# An antibody Fv against a HemN C-terminal domain-containing protein

The site on this Bradyrhizobium HemN C-terminal domain-containing protein posed a problem of mixed chemistry. Its helices and a short loop placed methionines and other nonpolar side chains beside glutamates and lysines, so a binder had to cover a greasy surface while accommodating charges of both signs.

Target sequence: MILQDRRRASTAAVGTKRWIMNLKAMVQIDVLEKPIERIKETCVMMGITEKFERALPELETFLEGEVAKGETRETRLTYDGLCYLKQIFARK

Starting Fv: VH: EVQLVQSGAEVKKPGASVKVSCKASGYTETSGDIHWVRQAPGQGLEWIGGIFGYRGKAIYRRKFQGRVTMTADTSTSTVYMELSSLRSEDTAVYYCARRGDGSFDYWGQGTLVTVSS VL: DVQVTQSPSSLSASVGDRVTITCRSSQSLLNIFGLNFLSWYLHKPGKAPQLLIYEASNRASGVPDRFSGSGSGTDFTLTISSLQPEDFATYYCMQFAHFPATFGQGTKVEIK

The two are predicted to dock like this:
């Protein structure tokens, strides 16, 4: 069962307001899957897995907003997501 | 409540290997990583390495690279540290510890490993 | 490797004294998230180390408020505002902003 993967894909799919721009193929492409995985790996290696898990819903919403503005580059989404986490972690 | 319970004391001869276990209980949904720290008699604390629950990746301090192996058995929630080619300076208390927020928030009770001829 | 150096290496104090221990790092311990990954531990013979302070200034659960941590970047301080009999121990700082994790040499707090 891939419930956790499906939950992440489902969250990305819920936030994927059809940035699937391919009207002919009806292909669903989740542009957030790899950026979120890379951000998670970074947080795990740095020892803040629990902070990441608590922040994930906000991070997903933020990145969905960036994709809605037209950003599709994995490296940029990863960088922007890490910068956003820095803001989240700075809150009291 | 997280609890880390380690295997018992070991006495080894130089050149042998030792495998110390660290069983986590009360810790079923958290994806924390387990690290190993030792203290030789009269010395401070020394980090040996850690194993990450995510994908089972291990990272070792350079001085132990090649002599240490860390593994995990997720079915029993147990982490192992094996140290080979033992020397007298490896005599120490070995601790497992969970990392949270960049720090070690839970520690095992320690395992004394004595290396003597 | 990042070196962390504690001062003093030992001190003698009486119950009720204010104790200050410093930890200096050879590199900044601010990570990319702006978190200072410097922690403080209490260690008594025959017992596992006990986390006191994480992220430079946050008290761990169950730690009395007489323990406080401060500092950022490279210079950090542990303060015990009023030393209690159970506080005579060896104290360690540890950085884990960088691999490998490194501990200070320890500060032994002894009864005067």
């Amino acid at each position: 069962m891939i419930l956790q993967d499906r939950r992440r894909a489902s969250t990305a799919a819920v936030g994927t307001k059809r940035w699937i721009m391919n009207l002919k193929a009806m292909v669903q492409i989740d542009v957030l899957e790899k950026p979120i995985e890379r951000i998670k790996e970074t947080c795990v290696m740095m020892g803040i897995t629990e902070k990441f898990e608590r922040a994930l819903p906000e991070l997903e919403t933020f990145l969905e907003g960036e994709v809605a503005k037209g950003e599709t580059r994995e490296t940029r989404l990863t960088y922007d997501g890490l910068c956003y986490l820095k803001q989240i972690f700075a809150r009291k | 409540e997280v609890q880390l319970v380690q295997s018992g004391a070991e006495v080894k001869k130089p050149g042998a290997s030792v495998k110390v276990s660290c069983k986590a209980s009360g810790y079923t949904e958290t994806s924390g990583d387990i690290h190993w720290v030792r203290q030789a008699p009269g010395q401070g604390l020394e980090w040996i390495g850690g194993i990450f629950g995510y994908r089972g990746k291990a990272i070792y301090r350079r001085k132990f690279q090649g002599r240490v192996t860390m593994t995990a058995d997720t079915s029993t929630s147990t982490v192992y540290m094996e140290l080979s080619s033992l020397r007298s300076e490896d005599t120490a208390v070995y601790y497992c510890a969970r990392r949270g927020d960049g720090s070690f928030d839970y520690w095992g009770q320690g395992t004394l490993v004595t290396v003597s001829s | 490797d990042v070196q962390v150096t504690q001062s003093p290496s030992s001190l003698s104090a009486s119950v009720g004294d204010r104790v200050t221990i410093t930890c200096r790092s050879s590199q900044s311990l601010l990570n990319i998230f702006g978190l200072n990954f410097l922690s403080w531990y209490l260690h008594k013979p025959g017992k596992a180390p006990q986390l006191l302070i994480y992220e430079a200034s946050n008290r761990a659960s169950g730690v009395p408020d007489r323990f406080s941590g401060s500092g950022s970047g490279t210079d950090f301080t542990l303060t015990i505002s009023s030393l209690q009999p159970e506080d005579f121990a060896t104290y360690y700082c540890m950085q884990f902003a960088h691999f490998p994790a490194t501990f200070g040499q320890g500060t032994k707090v002894e009864i005067k």

Structures and outcomes were computed, not measured, with each shift in binding reflecting how a predictive model rated the variant's interface. Residues were numbered sequentially along each chain, not by an antibody scheme. Each variant was made from the best design up to that point, called the parent sequence.

## 1. Heavy-chain p.Gly100Leu / light-chain p.Phe33Glu

The predicted effect of these changes on binding was strongly negative, and the parent sequence stayed. Light-chain Phe33, in CDR-L1, had nestled among target Cys43, Met46, Ile48, Leu82, Leu85, Lys86 and Phe89, whereas heavy-chain Gly100, in CDR-H3, had only grazed target Gly47. The variant could not be placed reliably. Burying a carboxylate in a largely nonpolar pocket was a plausible cause, although the leucine may have contributed.

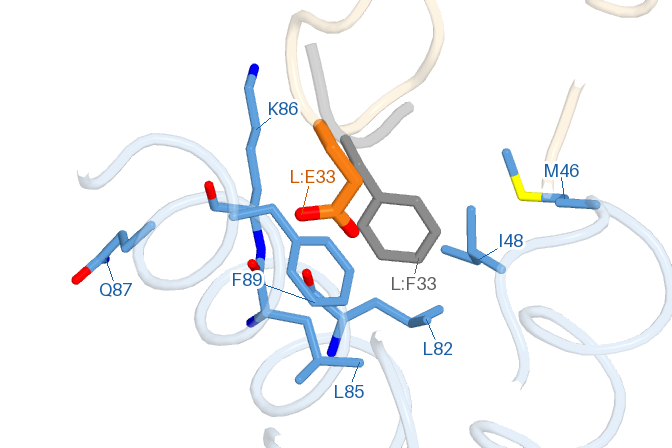
Light-chain p.Phe33Glu overlaid on the parent pose near target Met46, Ile48, Leu82 and Phe89, with the old side chain gray, the new one orange and target residues blue. These views use one predicted model apiece and draw its polar contacts as dashes; the text counts only contacts that most of the models share.

## 2. Light-chain p.Phe33Ile

The p.Phe33Ile variant was predicted to bind about as well as the parent sequence and was not adopted. Isoleucine reached less of the pocket, retaining target Met46, Leu82 and Phe89, while light-chain Phe37 replaced light-chain Ile32 against Met46. A smaller hydrophobic side chain apparently sufficed.

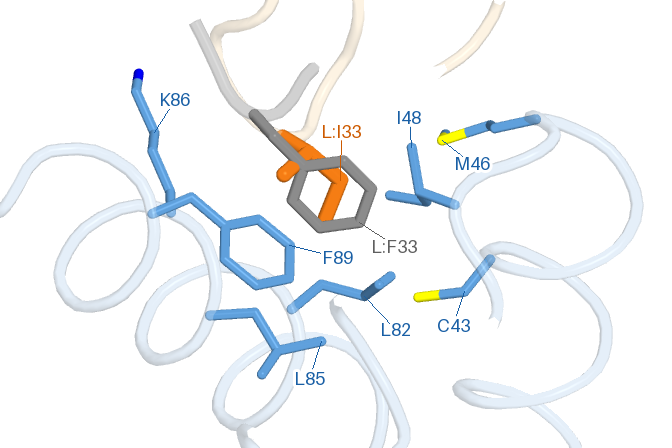
Light-chain p.Phe33Ile among target Cys43, Met46, Ile48, Leu82 and Phe89.

## 3. Heavy-chain p.Gly53Leu

Relative to the parent sequence, p.Gly53Leu seemed to favor complex formation in the model, and it was carried forward. Neither residue at this CDR-H2 position made a lasting contact with the target. Light-chain Phe37 gained packing against target Met46, but that had also happened in variant 2 without net benefit, so the contacts left the improvement unexplained.

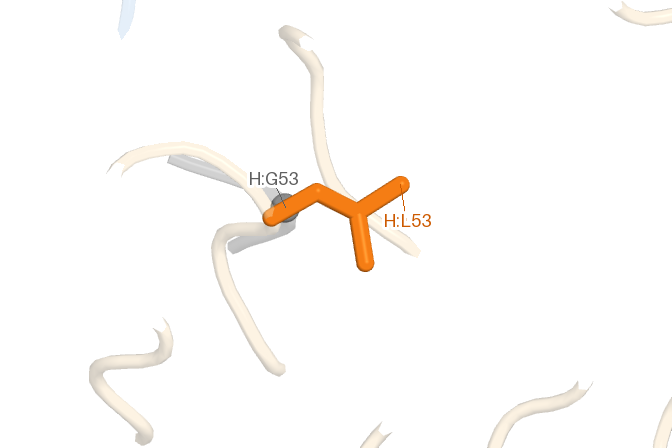
Heavy-chain p.Gly53Leu, with no target residue near enough to draw.

## 4. Heavy-chain p.Arg99Asp / light-chain p.Gly34Asp

This form was predicted to grip the target far less tightly and was dropped. Heavy-chain Arg99, in CDR-H3, had hydrogen-bonded to the backbone of target Val44 and Met45 and rested against Gly47. Light-chain Gly34 had merely brushed target Lys86. No dependable complex emerged. Arginine can donate hydrogen bonds to carbonyls at a helix end, which would repel aspartate, but the pairing prevented blaming either change alone.

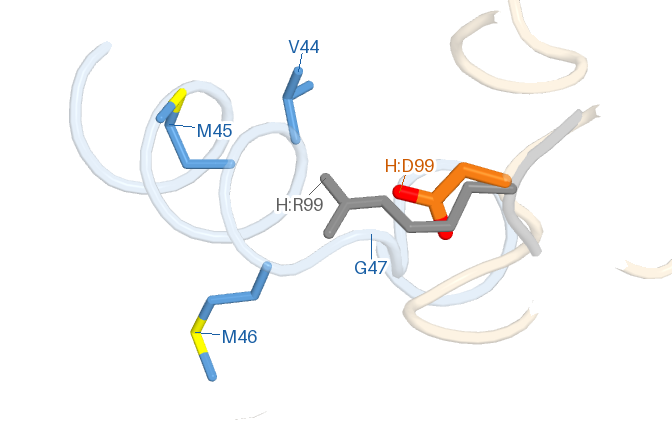
Heavy-chain p.Arg99Asp overlaid on the parent pose beside target Val44, Met45, Met46 and Gly47.

## 5. Heavy-chain p.Glu29Phe/p.Arg99Asp

The computed effect of this pair on binding was strongly negative, and neither change was kept. Heavy-chain Glu29, in CDR-H1, had no persistent target contact to lose, and the model again found no convincing arrangement. With p.Arg99Asp common to both variants, loss of the arginine's bonds to the target backbone became the likelier explanation.

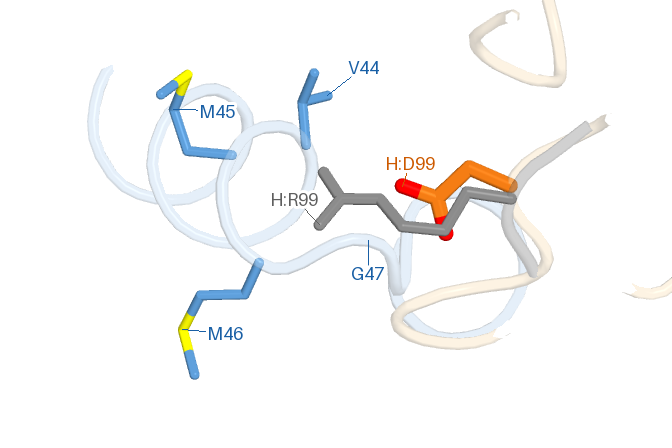
Heavy-chain p.Arg99Asp superimposed on the parent pose, with target Val44 through Gly47.

## 6. Heavy-chain p.Gly32Thr/p.Gly102Tyr

This variant was expected to bind far less avidly than the parent sequence and was discarded. Heavy-chain Gly32 had lightly touched target Thr49, and heavy-chain Gly102 had shared a main-chain hydrogen bond with target Gly47. So close an approach may have left no room for a tyrosine ring. However, the variant's placement was uncertain, and the threonine was not tested separately.

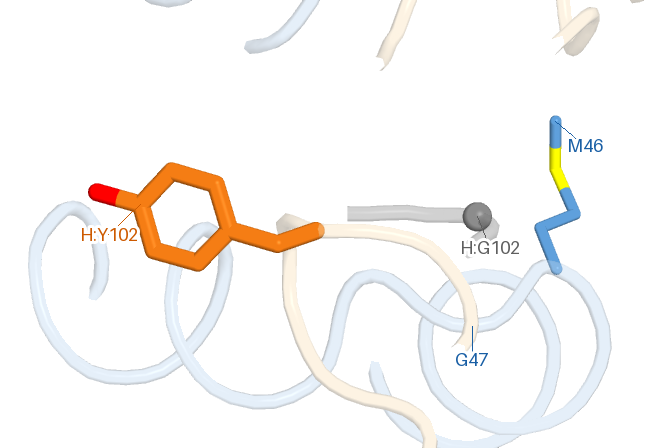
Heavy-chain p.Gly102Tyr overlaid on the parent pose near target Met46 and Gly47.

## 7. Heavy-chain p.Ser103Ala

Relative to the parent sequence, p.Ser103Ala seemed to leave modelled complex formation unaffected, so serine stayed. Neither side chain at this CDR-H3 position steadily engaged the target. Elsewhere, heavy-chain Ile59 lost its packing against target Met45 and heavy-chain Glu29 came near the like-charged target Glu50, at no evident net cost.

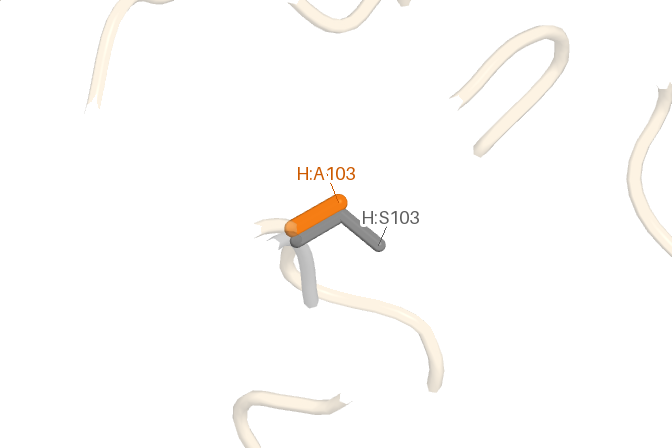
Heavy-chain p.Ser103Ala, with no target residue within drawing range.

## 8. Heavy-chain p.Gly32His/p.Gly100Lys

This form was predicted to grip the target more tightly and became the parent sequence. Two glycines with only glancing contacts gave way to side chains that both lay against target Glu50, the histidine forming a hydrogen bond and the lysine a salt bridge. Heavy-chain Arg98 gave up its own bridge to that glutamate, and heavy-chain Tyr54 gained packing against target Val44. Better pairing of the carboxylate probably helped, though the credit could not be divided.

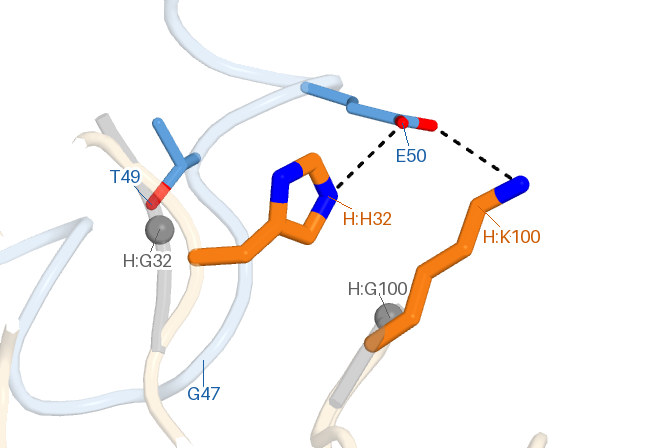
Heavy-chain p.Gly32His/p.Gly100Lys with target Gly47, Thr49 and Glu50.

## 9. Heavy-chain p.Asp33Phe

The effect of p.Asp33Phe on predicted binding was strongly negative, and aspartate was retained. This CDR-H1 residue had scarcely reached target Val44, whereas phenylalanine pressed against both Val44 and Met45. Meanwhile, heavy-chain His32 lost its hydrogen bond to target Glu50, and target Glu41 lost both packing from heavy-chain Tyr54 and its salt bridge with heavy-chain Arg55. The ring appeared to gain local contact by disturbing its neighbors.

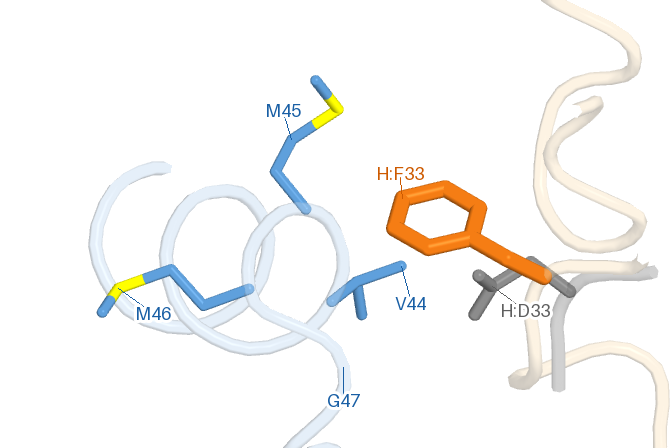
Heavy-chain p.Asp33Phe beside target Val44, Met45, Met46 and Gly47.

## 10. Heavy-chain p.Tyr54Arg / light-chain p.Gly34Gln

This variant was expected to bind about as well as the parent sequence, which remained in place. Heavy-chain Tyr54, in CDR-H2, had hydrogen-bonded to target Glu37 and lain against Lys40, Glu41 and Val44. Arginine surrendered those contacts and put a positive charge near target Lys40, and heavy-chain Ile59 left target Met45. The new light-chain glutamine leaned on target Lys86. Either the changes offset each other, or neither mattered much.

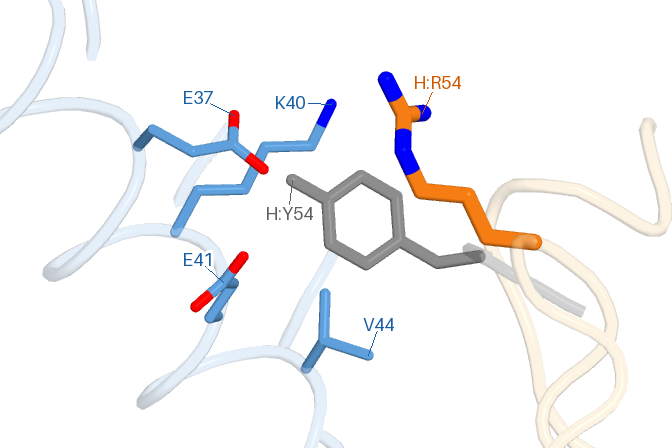
Heavy-chain p.Tyr54Arg with target Glu37, Lys40, Glu41 and Val44.

## 11. Heavy-chain p.Lys100His / light-chain p.Phe99Tyr

Compared with the parent sequence, these changes seemed to leave predicted complex formation unaffected, and they were not taken up. Histidine still touched target Glu50 but lacked the lysine's salt bridge. In CDR-L3, tyrosine preserved the ring's contact with target Met45 and added a hydrogen bond to its backbone. One polar interaction may have compensated for the other.

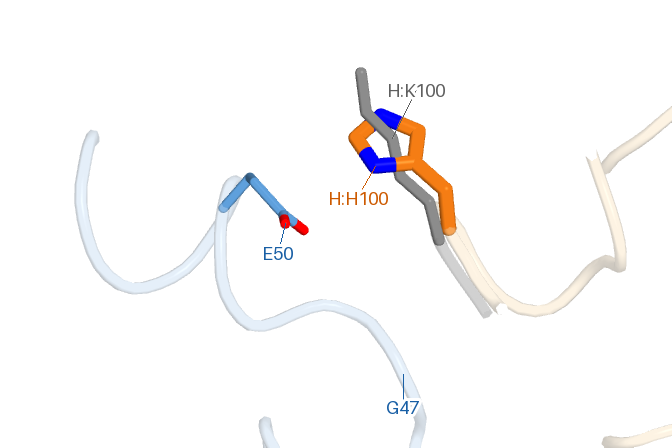
Heavy-chain p.Lys100His near target Gly47 and Glu50.

## 12. Heavy-chain p.Tyr54Asn/p.Arg99Lys

This form was computed to hold the target far less tightly and was set aside. It yielded no trustworthy binding geometry. Since the contacts of heavy-chain Tyr54 had been lost without net harm in variant 10, suspicion fell more on position 99. Lysine kept the charge but lacked the branched guanidinium suited to spanning the backbone of target Val44 and Met45. A cost from the asparagine remained possible.

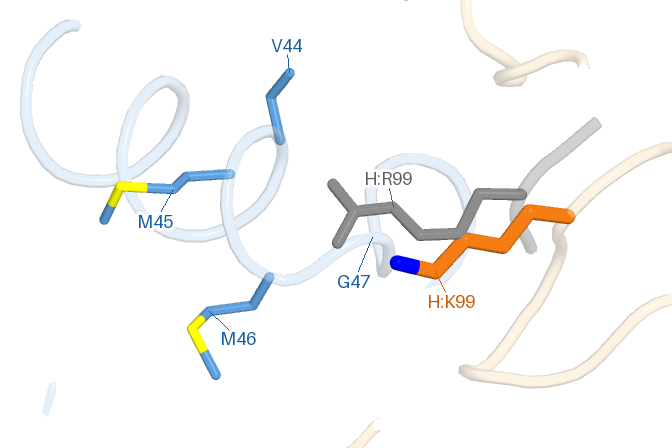
Heavy-chain p.Arg99Lys with target Val44, Met45, Met46 and Gly47.

## 13. Heavy-chain p.Arg99Ser / light-chain p.Gly34Lys

The modelled effect of this pair on binding was strongly negative, and the parent sequence stood. Serine still touched target Gly47 but made neither of the arginine's backbone hydrogen bonds. Heavy-chain His32, Phe52 and Tyr54 lost interactions with target Glu50, Met45 and Glu37, respectively. Heavy-chain Asp33 gained a hydrogen bond to target Thr49, while heavy-chain Asp101 approached the like-charged target Glu50.

These scattered shifts suggested that the arginine had held the interface in register. The new light-chain lysine only skimmed target Lys86, though repulsion there could have added to the loss.

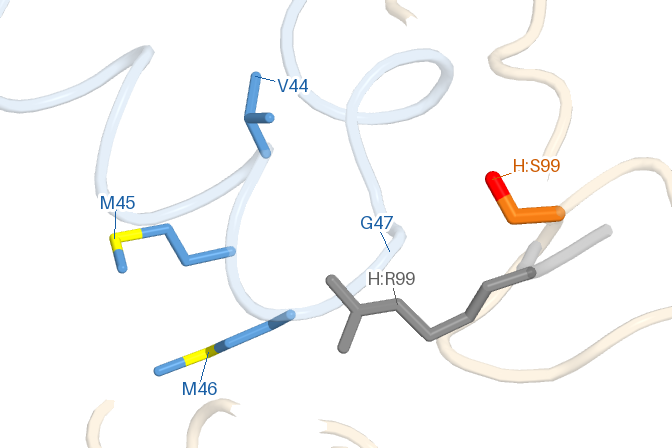
Heavy-chain p.Arg99Ser beside target Val44 through Gly47.

## 14. Light-chain p.Phe33Asp

The p.Phe33Asp variant was predicted to bind far less avidly than the parent sequence and was rejected. With the ring gone from the pocket around target Met46, Leu82 and Phe89, the model could not settle on a complex. Alongside the glutamate and isoleucine variants, this single change suggested that the pocket accepted a smaller nonpolar group but could not repay the cost of stripping water from an acid.

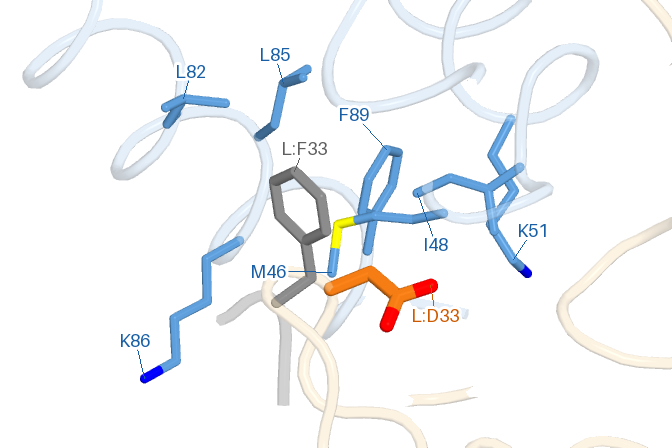
Light-chain p.Phe33Asp overlaid on the parent pose among target Met46, Ile48, Leu82, Leu85 and Phe89.

## 15. Heavy-chain p.Gly102Ala / light-chain p.Gly34Asp

Relative to the parent sequence, these changes seemed to favor complex formation in the prediction, and both were kept. Alanine preserved the main-chain hydrogen bond to target Gly47. Aspartate turned a marginal contact with target Lys86 into packing and a salt bridge. Heavy-chain His32 and light-chain Ile32 lost packing against target Glu50 and Met46, respectively.

The new charge pair was the most visible explanation, although alanine might also have stiffened CDR-H3. The aspartate's presence in an improved design further implicated p.Arg99Asp in variant 4.

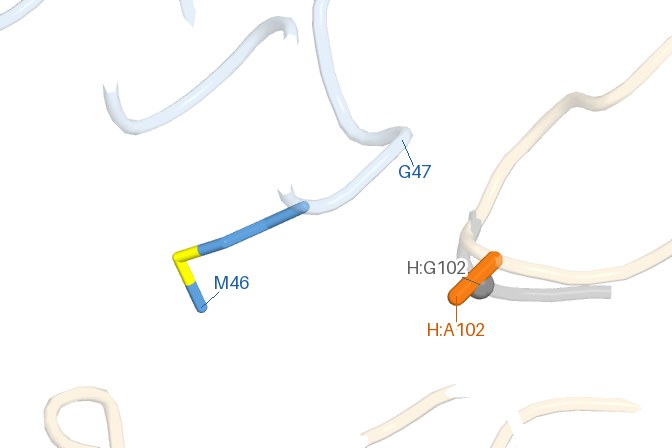
Heavy-chain p.Gly102Ala beside target Met46 and Gly47.

## 16. Heavy-chain p.Phe52Trp / light-chain p.Glu55Tyr

This form was predicted to grip the target less tightly and was not retained. In CDR-H2, tryptophan kept the contact with target Met45 and added packing and a backbone hydrogen bond at Val44. In CDR-L2, tyrosine traded a salt bridge with target Lys51 for packing against Ile48 and Lys51.

Heavy-chain Lys57 gained contact with target Met45, and heavy-chain Arg99 switched a backbone bond from target Val44 to Met46. Heavy-chain Arg55 and Asp101 lost their bridges to target Glu41 and Lys51, respectively. The added packing apparently fell short of replacing the charge pairs, but neither change was isolated.

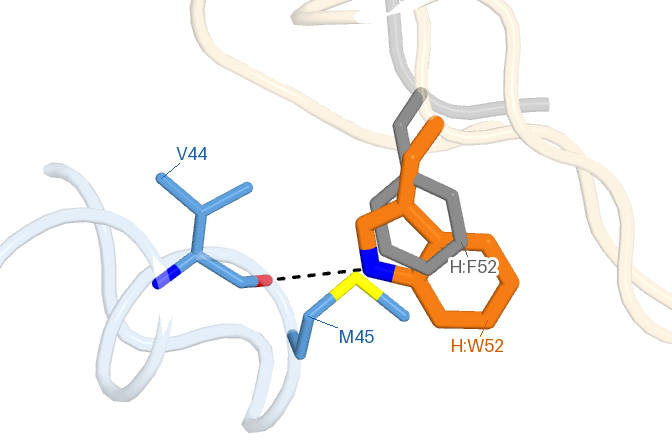
Heavy-chain p.Phe52Trp with target Val44 and Met45.

## The resulting design and what the predictions favored

Variant 15 was the best overall, with far better predicted binding than the starting Fv and a confidently modelled interface. It carried heavy-chain p.Gly32His/p.Gly53Leu/p.Gly100Lys/p.Gly102Ala and light-chain p.Gly34Asp.

Final Fv: VH: EVQLVQSGAEVKKPGASVKVSCKASGYTETSHDIHWVRQAPGQGLEWIGGIFLYRGKAIYRRKFQGRVTMTADTSTSTVYMELSSLRSEDTAVYYCARRKDASFDYWGQGTLVTVSS VL: DVQVTQSPSSLSASVGDRVTITCRSSQSLLNIFDLNFLSWYLHKPGKAPQLLIYEASNRASGVPDRFSGSGSGTDFTLTISSLQPEDFATYYCMQFAHFPATFGQGTKVEIK

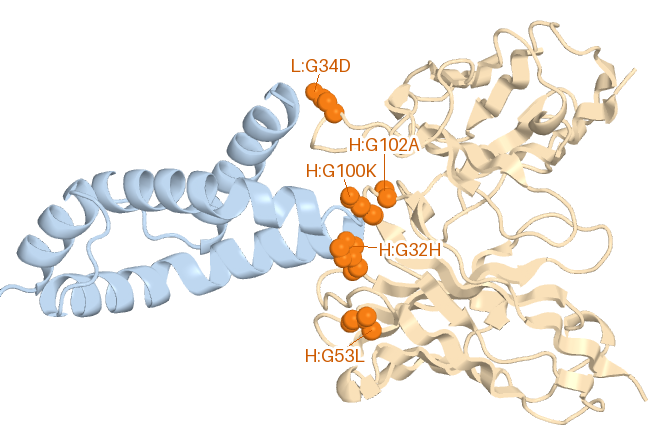
The whole final complex, with the target pale blue, the binder pale orange and side chains differing from the start as orange spheres.

The predictions favored two anchors. One was a hydrophobic side chain at light-chain position 33, phenylalanine or isoleucine, in the pocket lined by target Met46, Leu82 and Phe89. The other appeared to be heavy-chain Arg99, bonded to the backbone of target Val44 and Met45. Every variant lacking it fared far worse, although each also carried a second change. Nearby, heavy-chain positions 101 and 102 paired main chain to main chain with target Gly47, and glycine or alanine suited position 102.

Around this core, the favored designs matched charges: heavy-chain Arg55 with target Glu37 and Glu41, heavy-chain Lys100 with target Glu50, light-chain Glu55 and heavy-chain Asp101 with target Lys51, and light-chain Asp34 with target Lys86. Heavy-chain Phe52 and light-chain Phe99 covered target Met45, and heavy-chain Leu53 helped without any steady contact.

The predictions argued against an acid in the hydrophobic pocket, replacing heavy-chain Arg99 even with lysine, and a bulky ring at heavy-chain position 33 or, less certainly, 102. They also disfavored extra aromatic packing that came at the expense of the surrounding salt bridges.